Target, DNA-formamidopyrimidine glycosylase from Candidatus Bipolaricaulota: MGGLRGPLRRSRPRAPKRPPSGRHVRGWGTRVQPLGMPELPEVESTVRALRPKVLGQTLLRLHALDPVFDFVPKSLALPAQVRALERQGKYILFGLGDLWLVVHLRMSGRLLWEEGQARPPHTRLVLEFPHGNVLFVDVRRLGTVEVVPEFTEELGPDALSDLSFLPEALKGSRAPIKVWLLDQRNIAGIGNIYAAEILFRAGIDPRRPANSLGPREVQRLKEAIPKVLKEAIEALGTTLADGAYQTPEGEAGDYEPWVYGREGLPCKVCGTPIERIELGGRGTYFCPRCQR

Starting minibinder: MEIVEEIERALREHPSENPEAAREGKREVAAHLRKLVSVDPKRATYNAALAPDGSPMDGDGPLIDLDKEEAEALIDLLERLA

All structures here are computer models, and every effect on binding is predicted from them rather than measured.

## Mutant 1: H32W, E70Y

Binder H32, on helix 2, hydrogen-bonds to the backbone of target R141 and lies against L142. Binder E70, on helix 3, makes no lasting contact. The predicted outcome of H32W with E70Y is a large loss of target engagement, and no reliable complex emerges. Tryptophan may be unable to reproduce histidine's fit against this target loop, though E70Y could contribute. The starting design remains the running best.

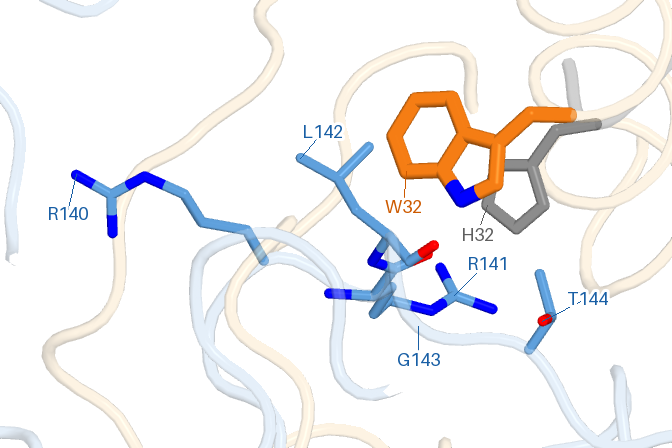
H32W near target R141 and L142, overlaid on the earlier pose, with the old side chain gray, the new one orange and target residues blue. Dashes in these pictures mark polar contacts in a single prediction; the text counts only contacts that most of the models share.

## Mutant 2: A51R, D58Y, D65H

In the binder, loop residue A51 grazes target W28, G280 and R282. D58, also in a loop, touches target M37 and forms a salt bridge with K90, while D65 on strand 2 rests against target H24. These mutations are likely detrimental to binding, relative to the running best.

Binder R51 now meets the like-charged target R282. Y58 contacts target M37, H104 and R106 but lacks the salt bridge, and H65 only brushes target R23. Removing acids and adding arginine plausibly suits this basic surface poorly. The mutant is dropped.

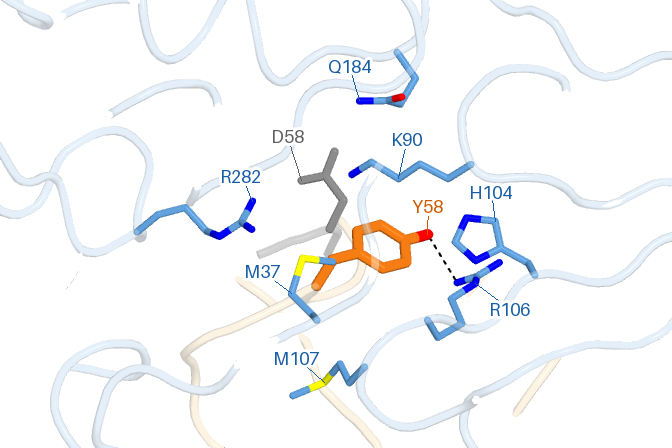
D58Y among target M37, K90, H104 and R106.

## Mutant 3: I7M, D60E

Binder I7, on helix 1, leans on target W28, and loop residue D60 hydrogen-bonds to target N192 and Y260. With I7M and D60E, the complex is predicted to form about as readily.

M7 keeps the W28 contact. In a shifted pose, E60 pairs with target R276 and hydrogen-bonds to Y285. Both mutations preserve the side chain's character, and the new contacts seem merely to replace the old. Neither is kept.

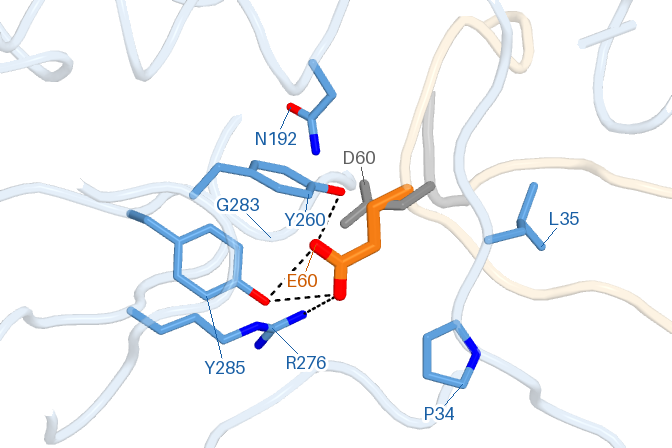
D60E with target N192, Y260, R276 and Y285.

## Mutant 4: H32L, M57Q

Binder H32 holds the target's R141 backbone and L142 side chain, while loop residue M57 skims target M37, R106, M107 and R282. For target engagement, the computed result of H32L with M57Q is a large loss.

The model finds no dependable placement. Leucine's side chain cannot hydrogen-bond, and a second setback involving H32 suggests that histidine matters, although M57Q is not ruled out. The running best stands.

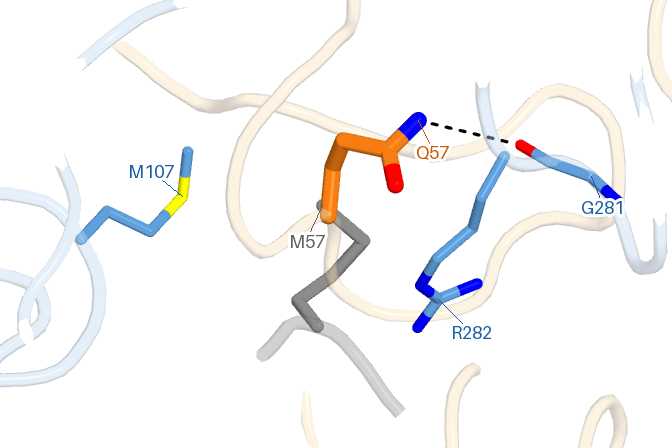
M57Q near target M107, G281 and R282.

## Mutant 5: N47T, P62G

Binder N47, on strand 1, lightly touches target R140 and L142. P62, on strand 2, is similarly marginal to target W28 and G281. Relative to the running best, N47T with P62G is likely beneficial for binding.

The new residues also make little contact, but the pose moves: binder A49 settles against target L142, and binder S55 hydrogen-bonds to target R282. Threonine favors strands and glycine frees the backbone, so the gain may come from how the strands sit. Both mutations enter the running best.

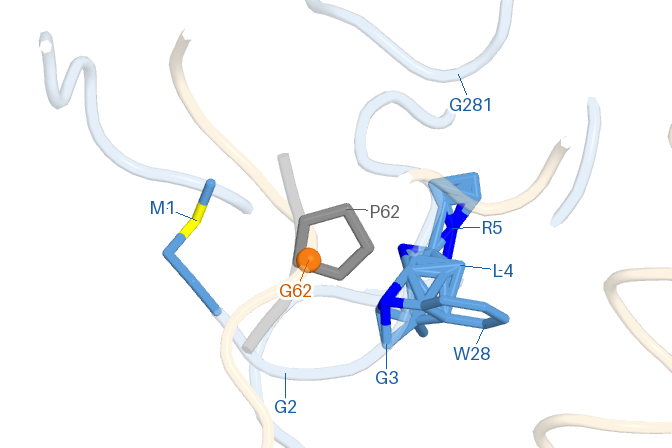
P62G with target W28, G281 and residues M1 to R5.

## Mutant 6: H32R, P52D

Binder H32 still bonds to the target's R141 backbone, and loop residue P52 nestles against target W28 and G281. After H32R and P52D, the complex is expected to form less readily.

R32 bonds to the backbone of target L142 instead and approaches the positive R106. D52 loses proline's packing and sits near the negative target E278. Binder I3, I7 and A49 also lose contacts. Either charge repulsion could contribute, and the mutant is set aside.

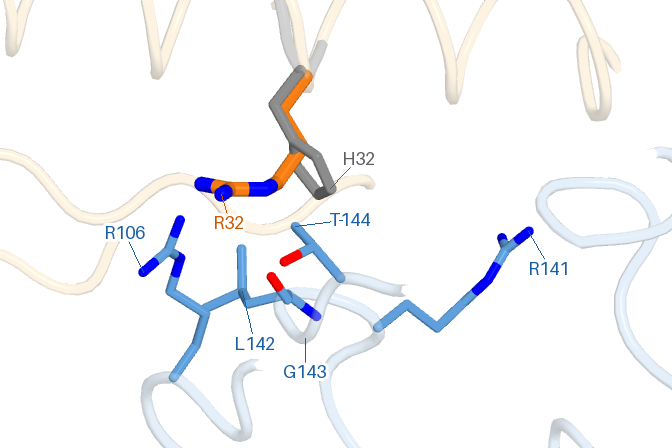
H32R beside target R106, R141 and L142.

## Mutant 7: A10I, I64F, R80E

Binder A10, on helix 1, touches target W28, and I64, on strand 2, touches both V25 and W28. Binder R80, on helix 3, has no persistent partner. The modelled effect of these mutations on engagement is an improvement.

I10 and F64 keep the same partners, perhaps covering the tryptophan more fully with their larger hydrophobic side chains. E80 stays out of contact but makes the binder more negative. As the pose adjusts, binder K35 gains a salt bridge with target E146 and other contacts come and go, so no single mutation earns the credit. All three are carried forward.

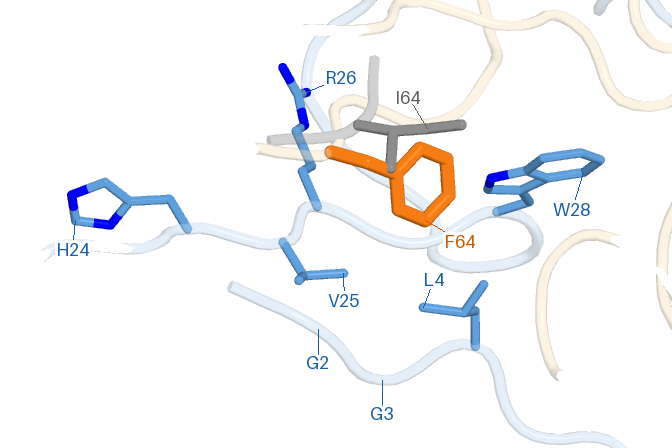
I64F with target H24, V25, R26 and W28.

## Mutant 8: H32Q, P52E

Binder H32 engages target R141 and L142, and P52 sits against target W28 and G281. Compared with the running best, H32Q with P52E is likely very detrimental to binding.

Q32 hydrogen-bonds to the target's L142 backbone but loses histidine's packing and its bond to R141. E52 retains proline's partners and adds a backbone bond to G281, yet brings negative charge near target E278. Histidine's shape and proline's rigidity may both matter, though the contacts do not fully explain the size of the loss. Both mutations are discarded.

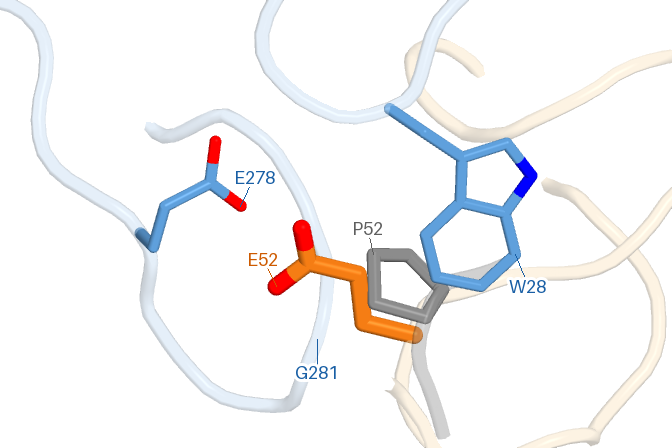
P52E near target W28, E278 and G281.

## Mutant 9: N18R, R43N

Binder loop residue N18 hydrogen-bonds to target D183. R43, in another loop, rests on target R141, close to its positive charge and that of R124. The complex should, by prediction, form about as readily with N18R and R43N.

R18 makes a salt bridge with target D183, contacts R185 and hydrogen-bonds to N186, while N43 largely withdraws from R141. However, binder E17 leaves target P176 and G280, and binder H32 slips off target L142. Gains and losses may cancel. The running best is unchanged.

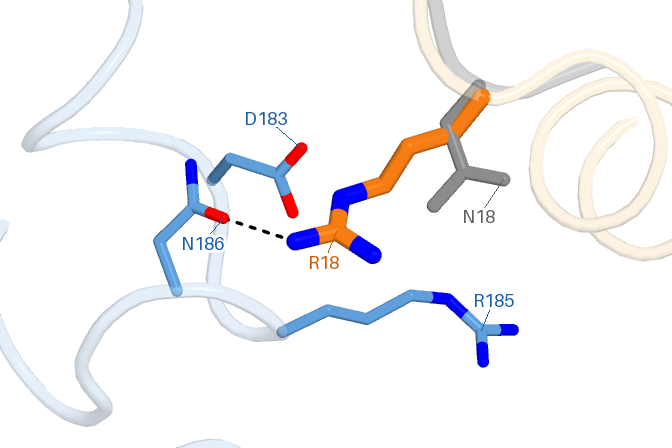
N18R near target D183, R185 and N186, with the old binder overlaid on the new pose.

## Mutant 10: E17L, D67A, D76E

Binder loop residue E17 lies on target P176 and hydrogen-bonds to the G280 backbone. D67, also in a loop, grazes target R23, and D76 on helix 3 has no regular contact. The predicted outcome of these mutations is improved engagement.

L17 gives up the hydrogen bond but reaches both target P176 and V179, a nonpolar patch that plausibly suits leucine. A67 and E76 make no sustained contact, and the shifted pose brings binder F64 against target H24. E17L offers the most direct explanation, though it is not tested alone. This mutant becomes the running best.

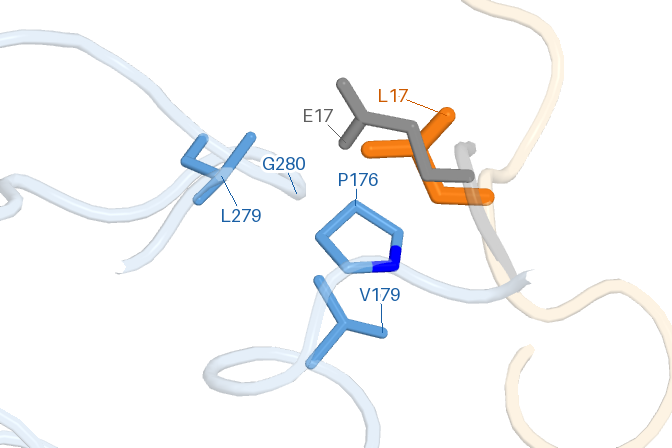
E17L with target P176, V179, L279 and G280.

## Mutant 11: P52L, D60G, A67D

Binder P52 contacts target W28 and G281. D60 now forms a salt bridge with target R276 and bonds to the G283 backbone, while A67 has no stable partner. This combination is likely to harm binding severely, relative to the running best.

No trustworthy complex is obtained. A67D restores a residue that earlier designs tolerated, so suspicion falls on the other mutations, which remove a rigid ring and a carboxylate from the same binder loop. None is kept.

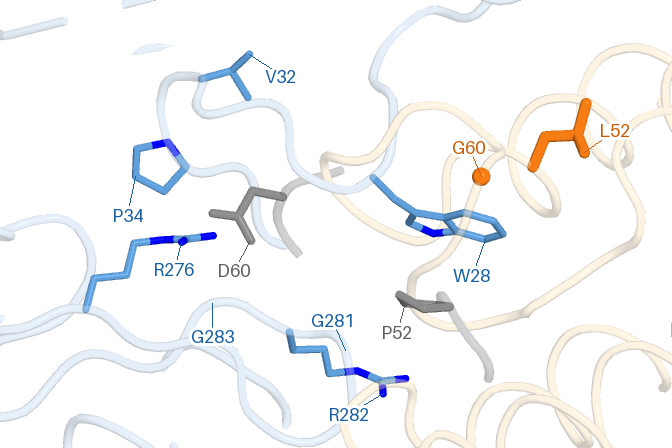
D60G and P52L near target W28, R276, G281 and G283, overlaid on the earlier pose.

## Mutant 12: E5D, P52L

Binder E5, on helix 1, makes no consistent contact, whereas P52 lies against target W28 and G281. With E5D and P52L, the complex is predicted to form much less readily.

The binder's placement is again uncertain, this time with D60 intact. Leucine is hydrophobic but does not constrain the backbone as proline does, so loop shape may be the issue. The mutant is dropped.

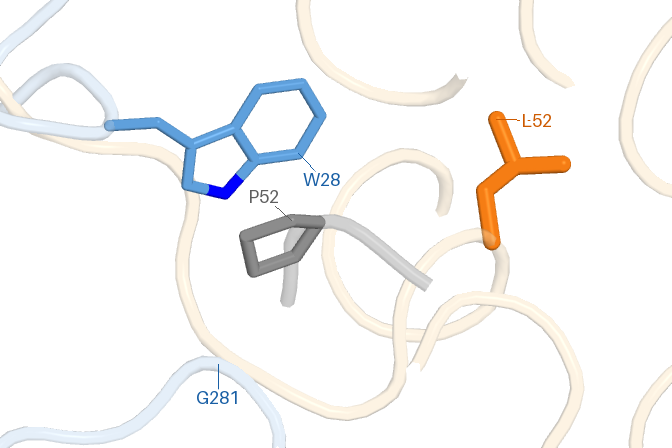
P52L beside target W28 and G281, overlaid on the earlier pose.

## Mutant 13: E5D, M57S

Binder E5 lacks a lasting partner, and M57 only brushes target M107 and R282. The computed outcome of E5D with M57S is essentially no change in engagement.

D5 remains uninvolved, S57 skims target M37 and M107, and binder F64 loses touch with target H24. Both mutated positions seem peripheral. The apparent tolerance of E5D points to P52L as the cause of the loss in mutant 12. The running best is retained.

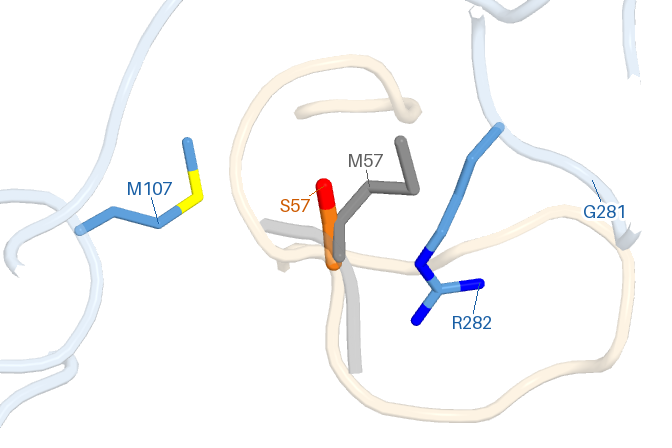
M57S near target M107, G281 and R282.

## Mutant 14: E5D, P52L, D60G

Binder E5 is uninvolved, P52 meets target W28 and G281, and D60 links to target R276 and G283. Against the running best, these mutations are likely highly detrimental to binding.

The model cannot place the binder with any certainty. Mutant 12 suffers similarly without D60G, so this result cannot establish the cost of losing D60. The mutant is not kept.

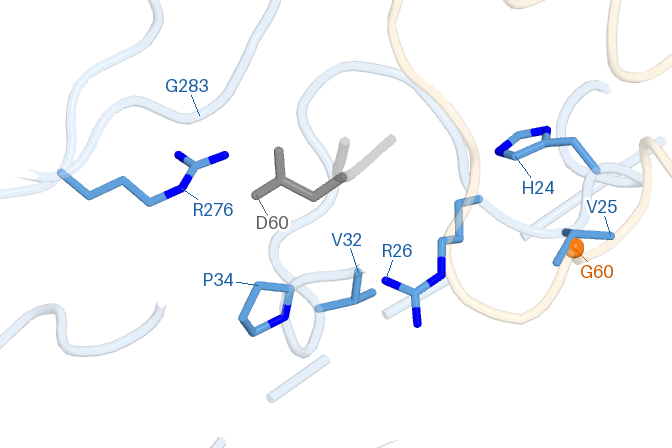
D60G near target R276 and G283, overlaid on the earlier pose.

## What the predictions favor

The overall best is mutant 10, which carries A10I, E17L, N47T, P62G, I64F, D67A, D76E and R80E. It has a confidently modelled interface and is predicted to bind far better than the starting design.

Final minibinder: MEIVEEIERILREHPSLNPEAAREGKREVAAHLRKLVSVDPKRATYTAALAPDGSPMDGDGGLFDLAKEEAEALIELLEELA

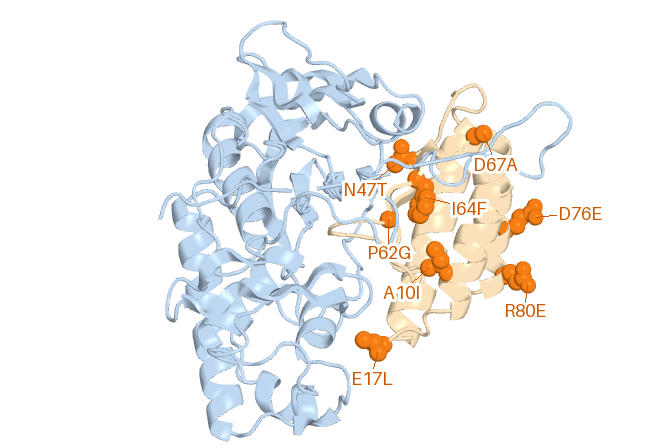
The final complex, with the target pale blue, the binder pale orange and side chains that differ from the start as orange spheres.

The predictions favor hydrophobic side chains around target W28, supplied by binder I7, I10, L50, P52 and F64. Binder L17 covers target P176 and V179, while L36 and V39 meet target V68. Strand 2 adds backbone hydrogen bonds, from binder L63 to target V25 and R26, and from binder D65 to target R23.

The target's arginines appear to suit acidic partners: binder D40 pairs with R141, D58 with R282 and D60 with R276, where glutamate also seems acceptable. Target D183 takes a hydrogen-bond donor at binder position 18.

Above all, the predictions favor keeping binder H32 against target R141 and L142, and binder P52 against target W28 and G281. Every mutant altering either fares worse, although each also carries other mutations. They likewise argue against adding positive charge near target R106 or R282, or negative charge near target E278.